# An antibody Fv against a Neobacillus DUF6508 protein

The most distinctive residue of this site on the Neobacillus DUF6508 domain-containing protein was a phenylalanine, held between the heavy and light chains of the starting antibody Fv. All structures and changes in binding described here were computed, and none was measured.

Target: MNYKKQIDYIPYFANDKTEFCKWISGYPNYDDRLGDFINSIYETDLLKKDYLDDINGKITDKDIIKAIPTSNFELLKSILTYYVRQERFCDGIWAMAAKEKVFLKILYRLREIVGQ

Starting Fv: VH: DVQLQESGPSLVKPSQTLSLTCSVTGDSITINDLSWIRKFPGNRLEYMGYVDWYDETDYNPSLKSRISITRDTSKNQYYLDLNSVTTEDTATYYCANLSSGYWGQGTLVTVSA VL: DIVLTQSPATLSVTPGNSVSLSCRASQSVRYLLHWYQQKSHESPRLLIKAASILESGIPSRFSGSGSGTDFTLSINSVETEDFGMYFCQQVYSDSVTFGGGTKLEIK

That phenylalanine, F89, lay in a charged stretch containing R85, R88 and D91. Antibody residues are marked heavy or light and numbered sequentially along each chain; unmarked residues are the target's. Each variant was built on, and compared with, the best design so far, called the reference.

## Variant 1

The model suggested that V to P at light position 96 raised affinity. Both side chains touched F89, but with proline, heavy Y47 also reached that ring, heavy D58 paired with R88, and heavy W53 hydrogen-bonded to N39. Proline may have helped by shaping the loop. This variant became the reference.

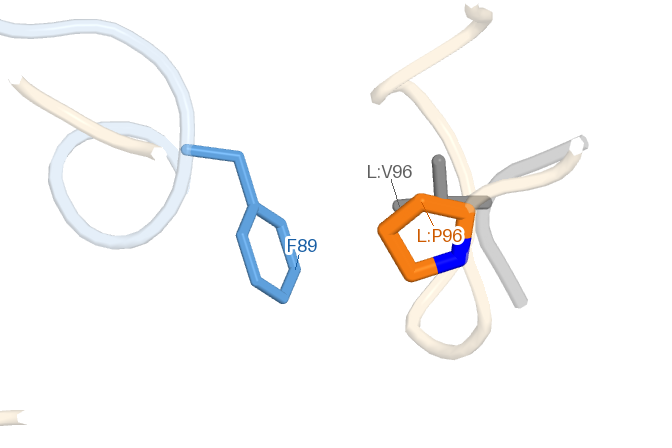
V to P at light 96 beside F89, with the old side chain gray, the new one orange and the target blue. The close-ups each come from a single predicted structure, whose polar contacts are dashed; the discussion ignores those that don't recur across predictions.

## Variant 2

Relative to the reference, an Fv with R to L at light position 30, V to I at light 91 and D to E at light 94 was predicted to bind worse. Leucine lay against I59, T60 and Y82 but gave up arginine's hydrogen bonds and salt bridge to D61. Glutamate lost the bonds to Y51 and R88. The new packing apparently did not repay these polar losses.

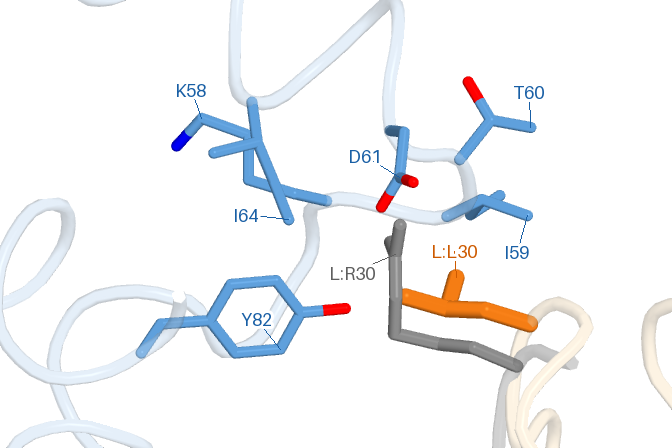
R to L at light 30, near I59, T60, D61 and Y82.

## Variant 3

Introducing Y to K at heavy position 54, L to I at 98 and S to A at 99 raised predicted affinity. Lysine stayed on Y42 and isoleucine on F89. Alanine shed serine's side-chain hydrogen bonds but kept the backbone bond to D91 and nestled against F89, C90 and D91. No mutation could be credited alone, and all three were carried forward.

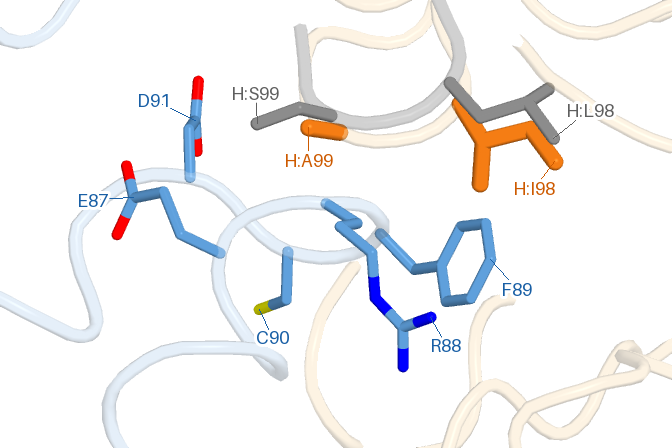
S to A at heavy 99 and L to I at heavy 98, beside target residues E87 to D91.

## Variant 4

With T to R at heavy position 30, the Fv was predicted to be about as good a binder. Threonine had made no lasting contact, whereas arginine reached Y27 and the S25 backbone. Ordering such a flexible side chain may have cost what it gained. The reference stood.

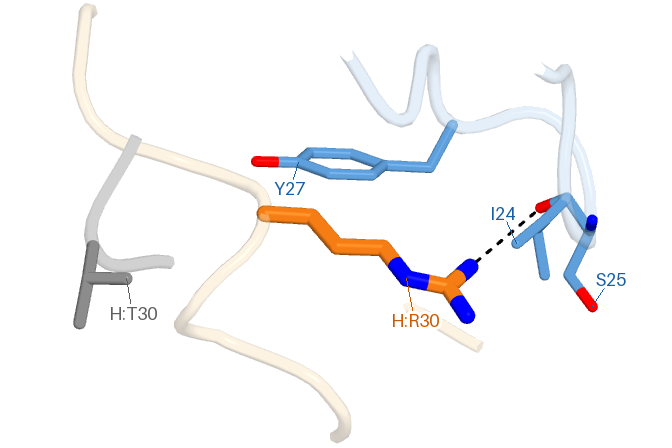
T to R at heavy 30 near S25 and Y27, with the old binder superposed on the new pose.

## Variant 5

The model put affinity far lower after I to M at heavy position 98, A to K at heavy 99 and V to N at light 91. All three original residues had touched F89. The variant could not be placed reliably, so its contacts offered no explanation, though charge and polarity plausibly suited that nonpolar enclosure poorly.

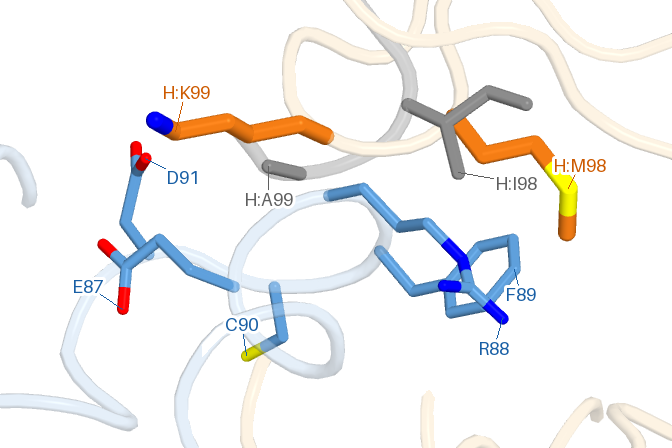
A to K at heavy 99 and I to M at heavy 98, with F89, C90 and D91.

## Variant 6

Compared with the reference, E to I at heavy position 56, R to F at light 30 and E to H at light 55 were together predicted to improve binding. Isoleucine traded a salt bridge with R85 for contact with Y42, and histidine newly reached Y27. Arginine had by now touched only Y82, while phenylalanine also covered I55, T60 and D61. Broader packing seemed the likely benefit, and all three entered the reference.

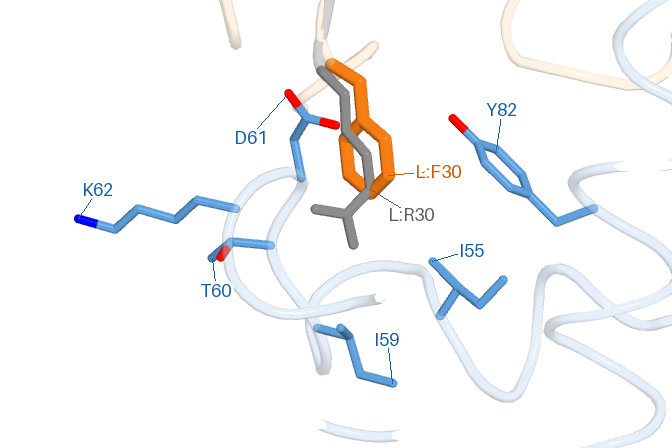
R to F at light 30, among I55, T60, D61 and Y82.

## Variant 7

Introducing Y to D at heavy position 50 lowered computed affinity. Tyrosine had rested against R88 and F89; aspartate still touched F89 and formed a salt bridge with R88. Heavy A99 also lost its backbone bond to D91. A carboxylate is costly to desolvate, and was probably a poor substitute for the ring.

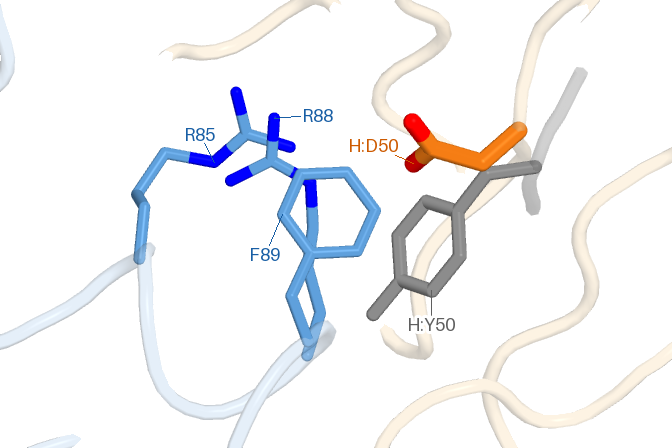
Y to D at heavy 50, beside R85, R88 and F89.

## Variant 8

The variant with Y to K at heavy position 50, S to I at heavy 100 and Y to L at light 92 was a much weaker predicted binder. Lysine and isoleucine kept their predecessors' partners. Leucine retained L52 and the backbone bond to Q86 but lost N56 and Y82, making it a suspect, though not an isolated cause.

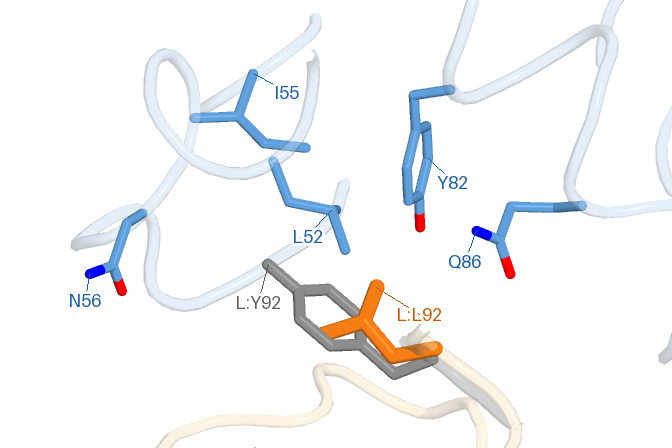
Y to L at light 92, with L52, N56, Y82 and Q86.

## Variant 9

The model indicated that W to I at heavy position 53, Y to N at light 31 and V to Y at light 91 reduced affinity. Isoleucine lost tryptophan's hold on I38, Y42 and W94, and asparagine left I93. The new tyrosine touched F89 and C90, but heavy Y50 and light L32 respectively lost those partners, hinting at crowding.

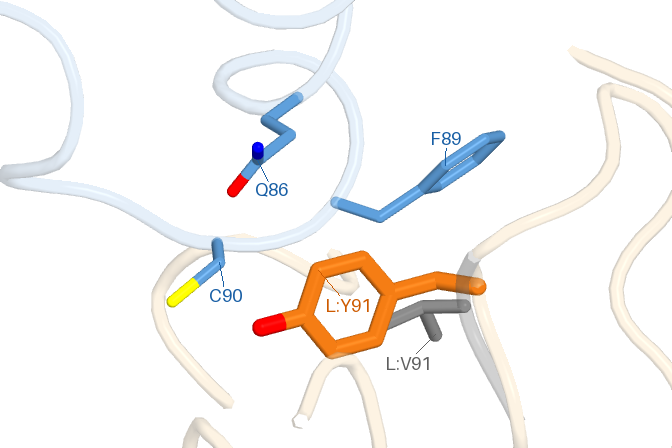
V to Y at light 91, beside Q86, F89 and C90.

## Variant 10

Relative to the reference, D to N at heavy position 58, A to G at heavy 99 and F to I at light 30 were expected to leave binding about the same. Salt bridges to R85 and R88 disappeared, as did alanine's packing. However, glycine kept the backbone bond to D91, isoleucine remained on T60 and Y82, and new light-chain hydrogen bonds to K58 and D61 may have compensated. None of the mutations was retained.

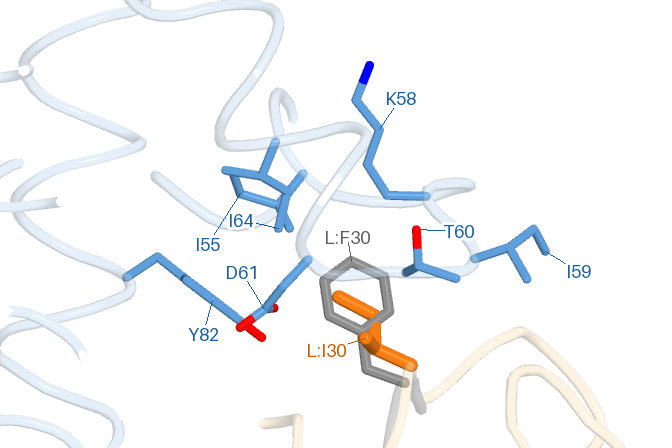
F to I at light 30, near K58, I59, T60 and Y82.

## Variant 11

Making S to A at heavy position 100, F to Y at light 30 and V to I at light 91 lowered predicted affinity. Alanine let go of Y27, and tyrosine bonded to the I59 backbone but left I55 and Y82. Isoleucine stayed on F89, while neighbouring light Y92 lost its hydrogen bond to N56. Any of these losses could have contributed.

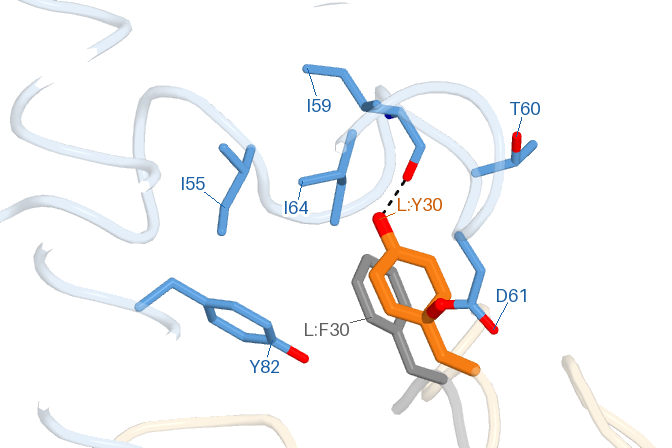
F to Y at light 30, among I55, I59, D61 and Y82.

## Variant 12

With D to E at light position 94, the Fv was modelled as a roughly equal binder. Aspartate had bonded to Y51 and R88; the longer glutamate merely leaned on Y51 and approached the like charge of target D50. The contacts did not explain this tolerance. Aspartate stayed.

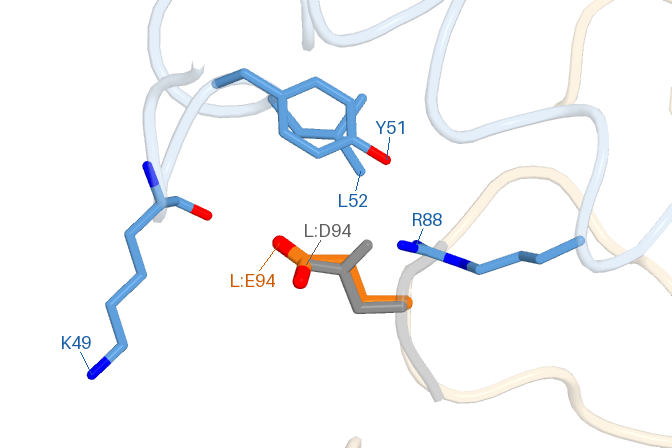
D to E at light 94, near Y51 and R88.

## Variant 13

The model suggested that K to S at heavy position 54, Y to F at light 31 and Y to K at light 92 left affinity lower. Phenylalanine kept I93, but serine lost the bond to N39 and only grazed Y42. The new lysine lacked tyrosine's bond to N56 and scarcely met L52 or Y82, so both chains appeared to loosen.

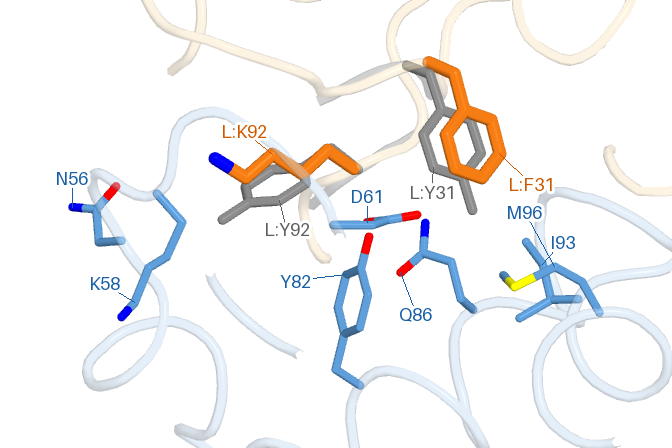
Y to K at light 92 and Y to F at light 31, with N56, D61, Y82 and I93.

## Variant 14

Against the reference, Y to N at light position 92 was predicted to weaken binding greatly. Tyrosine had lain against L52, N56 and Y82 and hydrogen-bonded to N56, with its backbone bonded to Q86. Asparagine only brushed the site. This lone mutation suggested that polarity could not replace the ring's reach and surface.

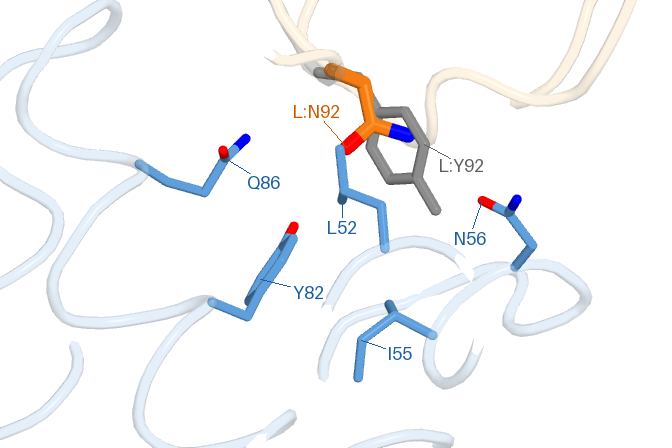
Y to N at light 92, among L52, N56, Y82 and Q86.

## Variant 15

Introducing S to L at light position 56 left computed affinity about level. Serine had skimmed S25 and G26, and leucine settled against S25. That loop contact apparently added little, and the mutation was not kept.

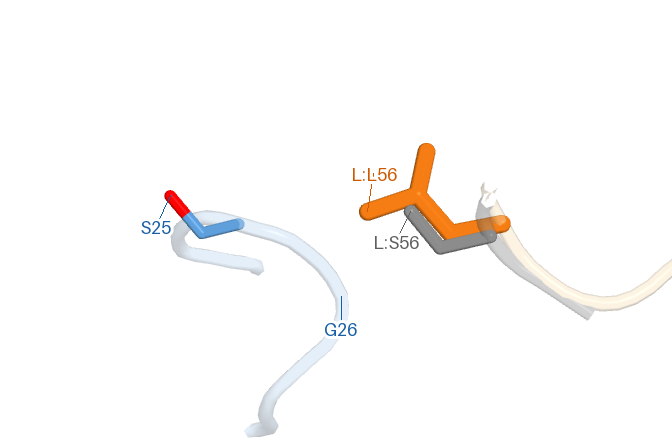
S to L at light 56, beside S25 and G26.

## Variant 16

A light chain with L to W at position 32, V to I at 91 and D to E at 94 made a weaker predicted binder. Tryptophan kept leucine's partners, adding I93 and a hydrogen bond to Y82. Yet light F30 left Y82, heavy Y47 left F89, and hydrogen bonds to N56 and Y51 disappeared. The added bulk may have displaced its neighbours.

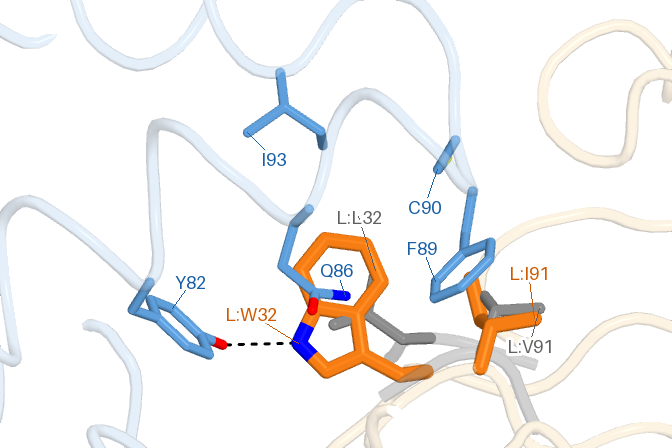
L to W at light 32 and V to I at light 91, with Y82, Q86, F89 and I93.

## Variant 17

The model gave much lower affinity for W to H at heavy position 53, S to K at light 56 and V to P at light 91. Lysine remained peripheral and proline still met F89, but histidine lost I38, Y42 and W94. Heavy D52 also parted from R85. Removing the large indole was a plausible, unproven cause.

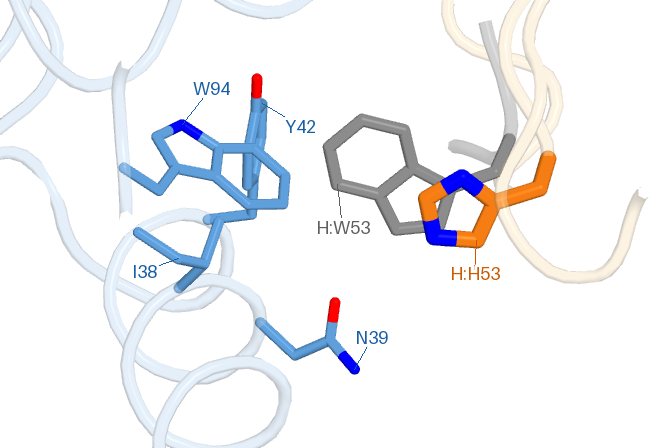
W to H at heavy 53, near I38, N39, Y42 and W94.

## The best design and what the predictions favored

Variant 6 was the best design, predicted to bind far better than the start. It carried heavy K54, I56, I98 and A99, and light F30, H55 and P96.

Final Fv: VH: DVQLQESGPSLVKPSQTLSLTCSVTGDSITINDLSWIRKFPGNRLEYMGYVDWKDITDYNPSLKSRISITRDTSKNQYYLDLNSVTTEDTATYYCANIASGYWGQGTLVTVSA VL: DIVLTQSPATLSVTPGNSVSLSCRASQSVFYLLHWYQQKSHESPRLLIKAASILHSGIPSRFSGSGSGTDFTLSINSVETEDFGMYFCQQVYSDSPTFGGGTKLEIK

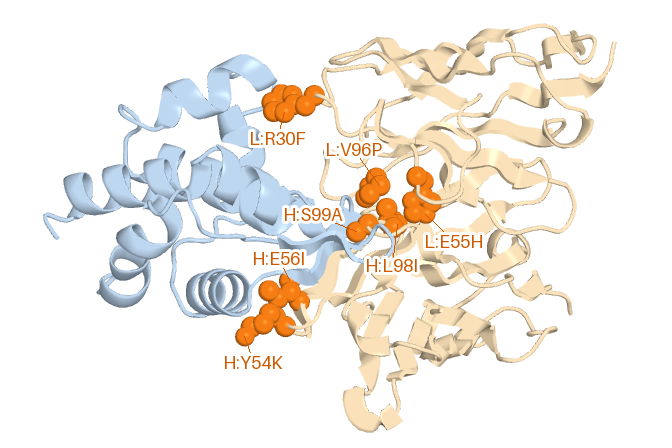
The final complex, with the target pale blue, the binder pale orange and the mutated side chains as orange spheres.

The predictions favored a largely nonpolar enclosure for F89: aromatic heavy Y47 and Y50, aliphatic heavy I98, and compact light V91 and P96. They also favored a small residue at heavy 99, its backbone bonded to D91. Every variant altering light 91 fared worse, though always alongside other mutations.

On the flanks they favored large rings. The evidence was clearest for light Y92 against L52, N56 and Y82, and less direct for heavy W53 against I38, Y42 and W94. Hydrophobic phenylalanine or isoleucine appeared to suit light 30, while the salt bridges from heavy 58 and light 94 seemed negotiable.

Extra contacts near S25 brought no predicted gain. The changes to avoid, by these predictions, were shrinking the flanking aromatics and putting charge or excess bulk beside F89.